A binder for this site faces a mixed chemical problem. The target, the endoribonuclease YbeY from an Armatimonadota bacterium, presents leucines and aromatic rings on a helix and neighbouring strands, interspersed with charged side chains. Covering nonpolar surface is generally favorable, but covering a charge without giving it a partner carries a cost. Every structure here is computed, and every effect on binding is a model's judgement of the interface rather than a measurement.

The target sequence is MSLTISGPAHPKVNRRRLRALTKRLLQSEGKSPAAEVSLLLCNDSLIRELNGRYRGIDSATDVLSFPQDAPRLLGDVVISVETAERQASEYGVTVQEEVERLLAHGVLHLLGYDHESETEAEVMQAKEEALFAAEQGNEAQALHR

The starting binder sequence is QPPPFSRDLIRILIKVFAIFIEDAEEDRRDAEERAIEVLRQLAAAGIITEEELEELIDIIERYFNENQ

The binder meets the target with its N-terminal loop and its first and third helices. Every change is in the binder, and each mutant is built on and compared with the best design so far, called the working design.

We begin with two changes in the first helix, R7I and I21L. R7 hydrogen-bonds to the backbone of target P67, while I21 only grazes target G7, P8, L40 and L46. Predicted binding is improved, and both changes enter the working design. I7 now lies against target Y54 and F66, L21 rests on G7 and P8, and binder R11 takes over the bond to P67. Extra nonpolar contact probably helps, though neither change can be credited alone.

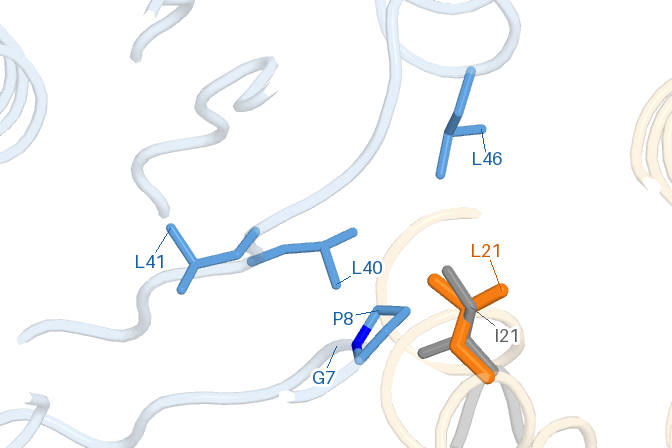
I21L beside target G7, P8, L40 and L46, with the old side chain gray, the new one orange and target residues blue. Dashes in these pictures mark polar contacts in a single prediction; the discussion ignores those that don't recur across predictions.

I7L alters the branching of the side chain that covers target Y54 and F66. It is predicted to be tolerated, and the working design keeps I7. Leucine reaches the same rings, suggesting that either shape supplies enough nonpolar surface.

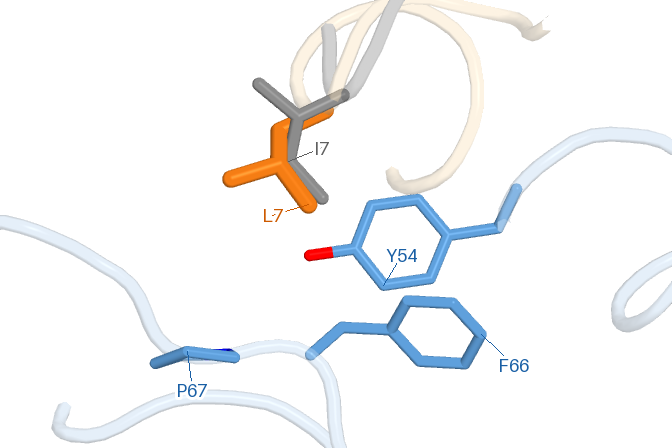
I7L with target Y54, F66 and P67.

The next mutant combines I10M and L21S. I10 sits against target L50, R53, Y54 and F66, and L21 against G7 and P8. The modelled interface deteriorates. Methionine keeps the isoleucine's partners, but serine scarcely reaches G7 and L40, and binder E22 loses both its contact with G7 and its salt bridge to target R15. Poorer packing at position 21 is plausible, but a cost from the flexible methionine cannot be excluded.

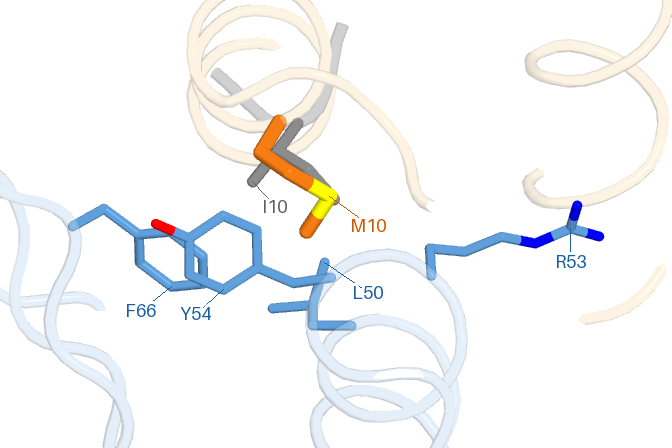
I10M with target L50, R53, Y54 and F66.

F17G removes the first-helix ring that lies on target L46. This mutant is less likely to bind, by the model. Glycine hardly meets L46, and although binder R11 gains a salt bridge to target D76, its bond to P67 and the E22 salt bridge disappear. The likely costs are lost nonpolar cover and glycine's tendency to loosen a helix.

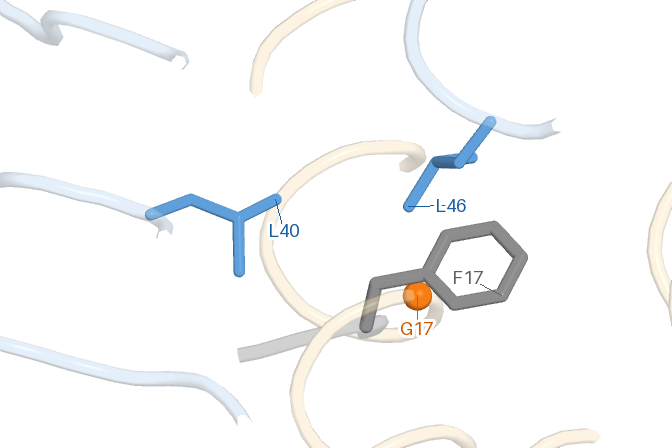
F17G with target L40 and L46.

One helical turn earlier, L13Y replaces a leucine that touches target L50. Predicted binding is sharply reduced. Tyrosine spreads over target L46, E49 and L50, while binder I10 loses contact with target R53 and R11 loses its bond to P67. The ring may be too bulky here, disturbing its neighbours even as it touches more of the target.

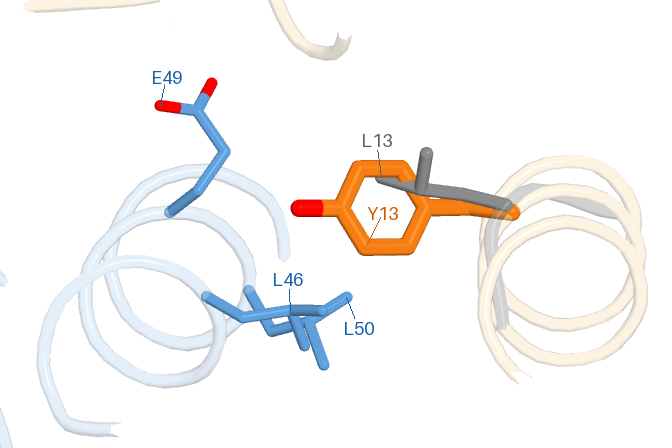
L13Y with target L46, E49 and L50.

In the third helix, R62K changes a residue that forms a salt bridge with target E49 while lying near the like charge of target R53. Predicted binding is essentially unchanged, so R62 stays. Lysine preserves the bridge and is no longer close to R53. Either positive side chain seems adequate for E49.

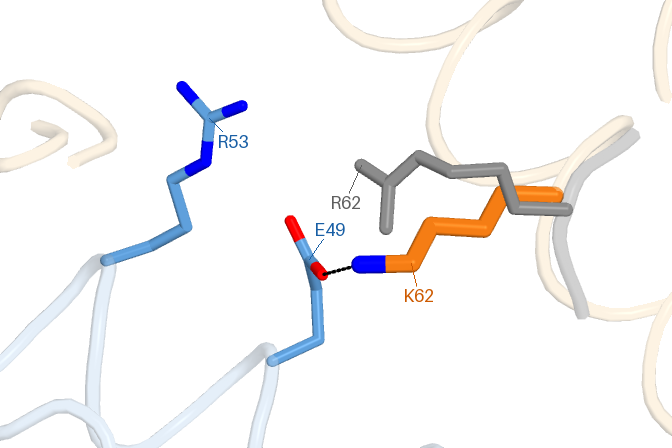
R62K with target E49 and R53.

F5W takes us to the N-terminal loop, where F5 leans on target R53 and shares a backbone-to-backbone hydrogen bond with it. The change is predicted to be damaging. Tryptophan retains both interactions, but binder I10 comes away from R53. Perhaps the larger ring crowds the space around this arginine.

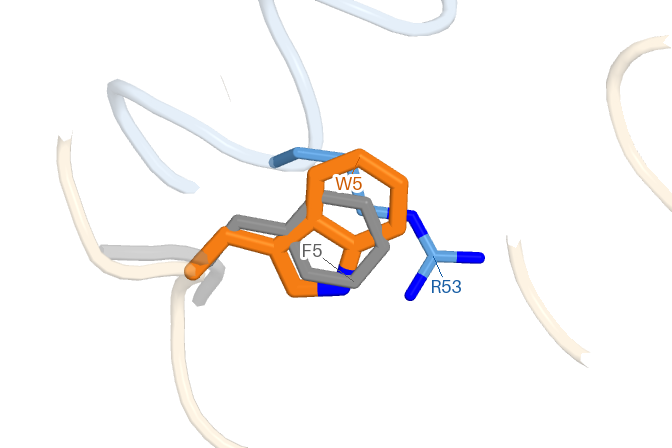
F5W with target R53.

F5I puts a branched aliphatic side chain in place of the same ring on target R53. The modelled interface is about as good as before, and the change is not kept. The packing and backbone bond persist, and binder N67 gains a hydrogen bond to target S45. Position 5 apparently does not require an aromatic ring.

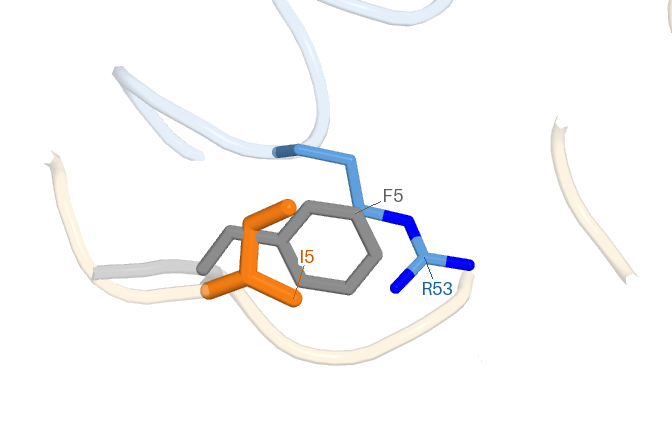
F5I with target R53.

E22R reverses a charge in the first helix, where E22 touches target G7 and pairs with target R15. This is predicted to diminish binding. The arginine hydrogen-bonds to the backbone of target I5, but it also brings a positive charge near R15. Repulsion in place of attraction probably outweighs the new bond.

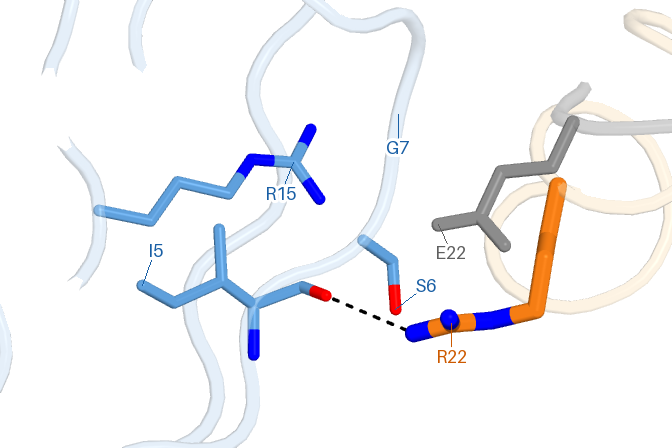
E22R with target I5, S6, G7 and R15.

Now consider E25Y together with E66K. E25, in the first helix, rests on target P8, and E66, in the third, hydrogen-bonds to target S45. Predicted binding is reduced. The tyrosine finds no stable partner and the lysine merely brushes S45. Either lost interaction could be responsible, and a new hydrogen bond from binder R11 to target Q68 evidently does not compensate.

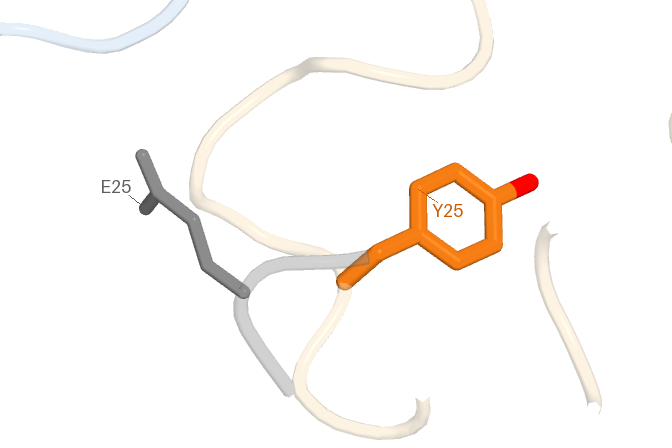
E25Y, with the old binder laid onto the new pose and no target residue close enough to be drawn.

Back in the loop, P4L replaces a proline that makes only glancing contact with target R53 and Y54. The change is predicted to be advantageous, and L4 joins the working design. Leucine settles against R53, and the backbone of binder P3 gains a hydrogen bond to that residue. Arginine has a nonpolar stem beneath its charged tip, which leucine can cover, and removing a proline may also let the loop adjust.

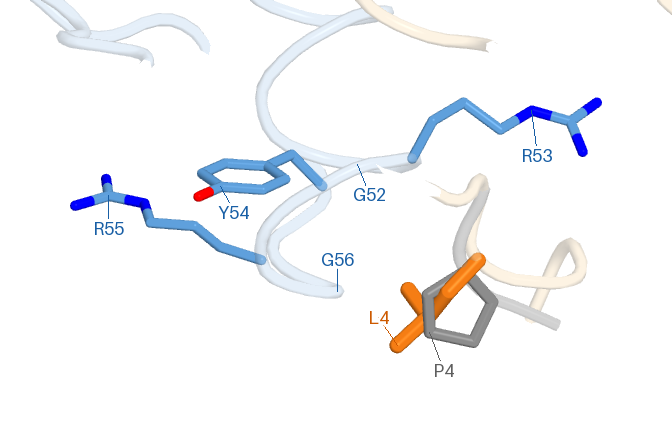
P4L with target G52, R53, Y54, R55 and G56.

I7P and D8A come together near the start of the first helix. I7 covers target Y54 and F66, whereas D8 has no lasting target contact. By the model, the mutant is less likely to bind. Neither new residue holds on to the target, and R11 loses its bond to P67. Uncovering the aromatic pair is the likeliest cause, although the effect of D8A is not separated from it.

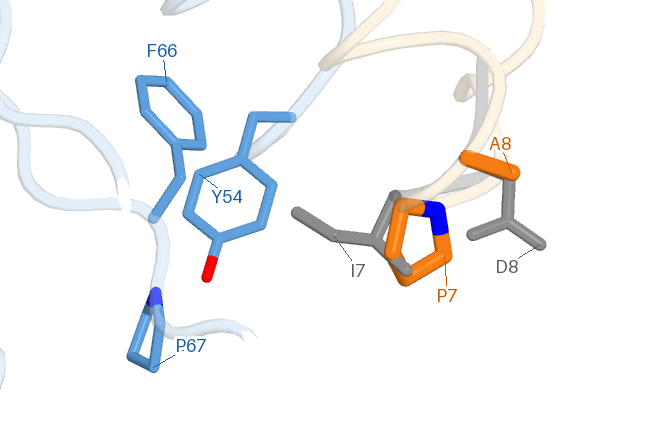
I7P and D8A with target Y54, F66 and P67.

F5L returns to the phenylalanine that packs against and backbone-bonds to target R53, now with L4 beside it. It is predicted to boost binding and is carried forward. Leucine keeps both interactions, and binder E55 and I59 now also press on R53. Meanwhile binder I10 leaves target L50, and E22 loses G7 and its bridge to R15. Leucine may let the third helix close around R53, but since isoleucine was neutral before P4L, the benefit could depend on side-chain shape, on L4, or on both.

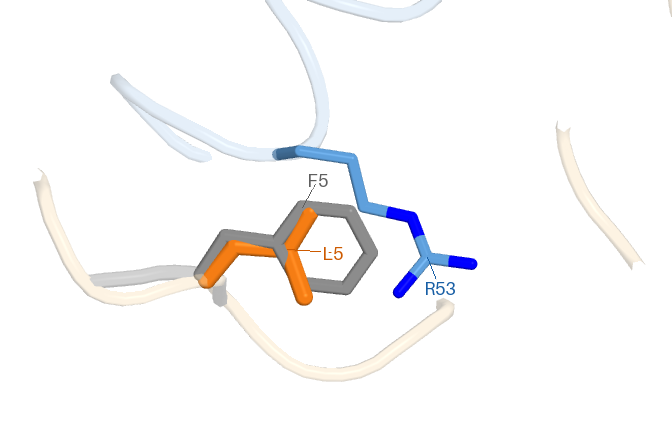
F5L with target R53.

I59E introduces a charge into the third helix, where I59 lies across target E49 and R53. The modelled interface deteriorates severely. The glutamate forms a salt bridge with R53, but both it and binder E66 sit near the negative E49. Binder E55 stops packing against R53, and N67 loses a hydrogen bond to target N43. Repulsion and the loss of a nonpolar side chain probably cost far more than the bridge returns.

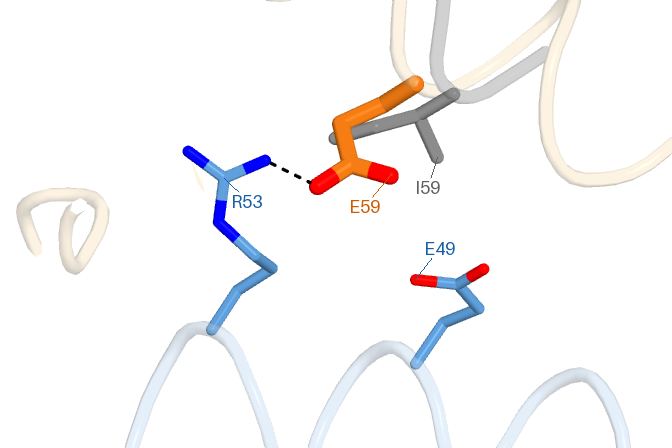
I59E with target E49 and R53.

F17S swaps the ring on target L46 for a small polar side chain. Predicted binding is greatly reduced. Serine still touches L46, but binder E25 loses target P8, and gains elsewhere, including an R11 salt bridge to target D76, bring no rescue. Taken with the glycine mutant, this suggests that position 17 needs nonpolar bulk rather than mere contact.

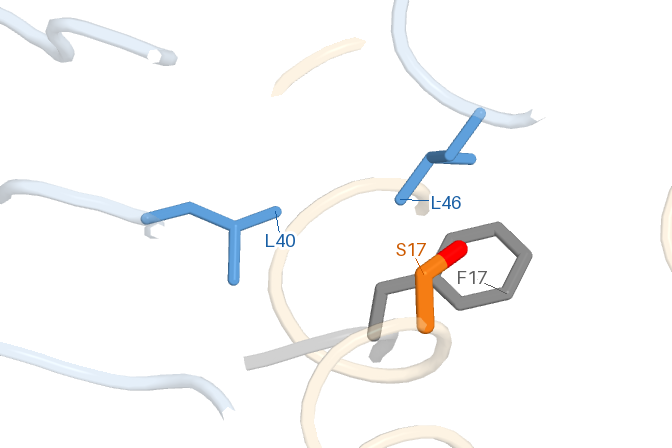
F17S with target L40 and L46.

I59V trims a methyl group from the isoleucine spanning target E49 and R53. The change is predicted to be tolerated, with no clear gain, so I59 remains. Valine touches only R53, while binder R62 packs against E49 and binder D58 pairs with R53. A smaller residue seems acceptable here if it stays nonpolar, perhaps because neighbours make up the difference.

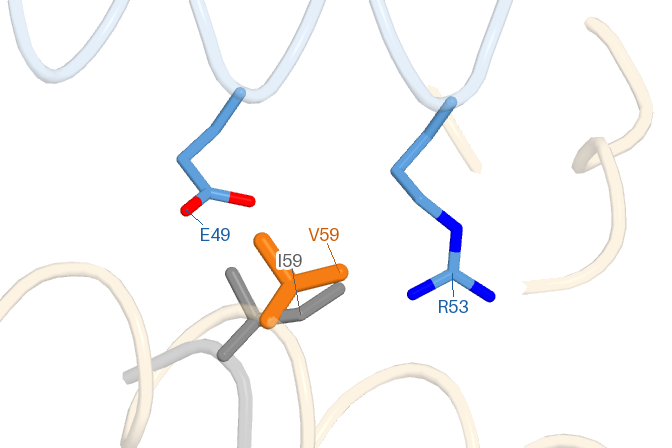
I59V with target E49 and R53.

The best design overall carries P4L, F5L, R7I and I21L. Its predicted binding is greatly improved over the start, and the model is confident of its interface.

Its sequence is QPPLLSIDLIRILIKVFAIFLEDAEEDRRDAEERAIEVLRQLAAAGIITEEELEELIDIIERYFNENQ

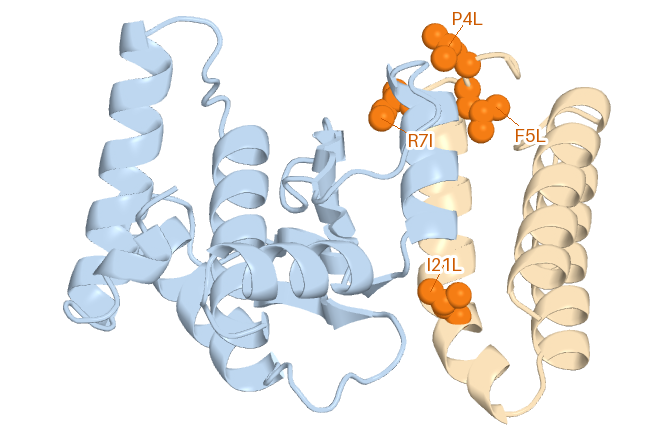
The whole final complex, with the target pale blue, the binder pale orange and side chains that differ from the start as orange spheres.

For this target, the predictions favor a nonpolar stripe along the binder's first helix. It includes isoleucine or leucine at position 7 on target Y54 and F66, I10 on R53 and F66, I14 on L50, F66, D76 and V78, a large hydrophobic residue at 17 on L46, and leucine at 21 beside P8. They also favor enclosing target R53 with leucines at binder positions 4 and 5, backbone hydrogen bonds from the loop, and isoleucine or valine at 59.

Polar contacts complete the modelled interface. Binder E55 pairs with target R53, arginine or lysine at 62 pairs with E49, R11 bonds to the backbone of P67, and Y63 and N67 bond around N43 and S45. The predictions argue against tryptophan at 5, tyrosine at 13, small residues at 17, a positive charge at 22 and a negative one at 59. A new salt bridge or hydrogen bond does not appear to repay lost packing or a like charge placed nearby.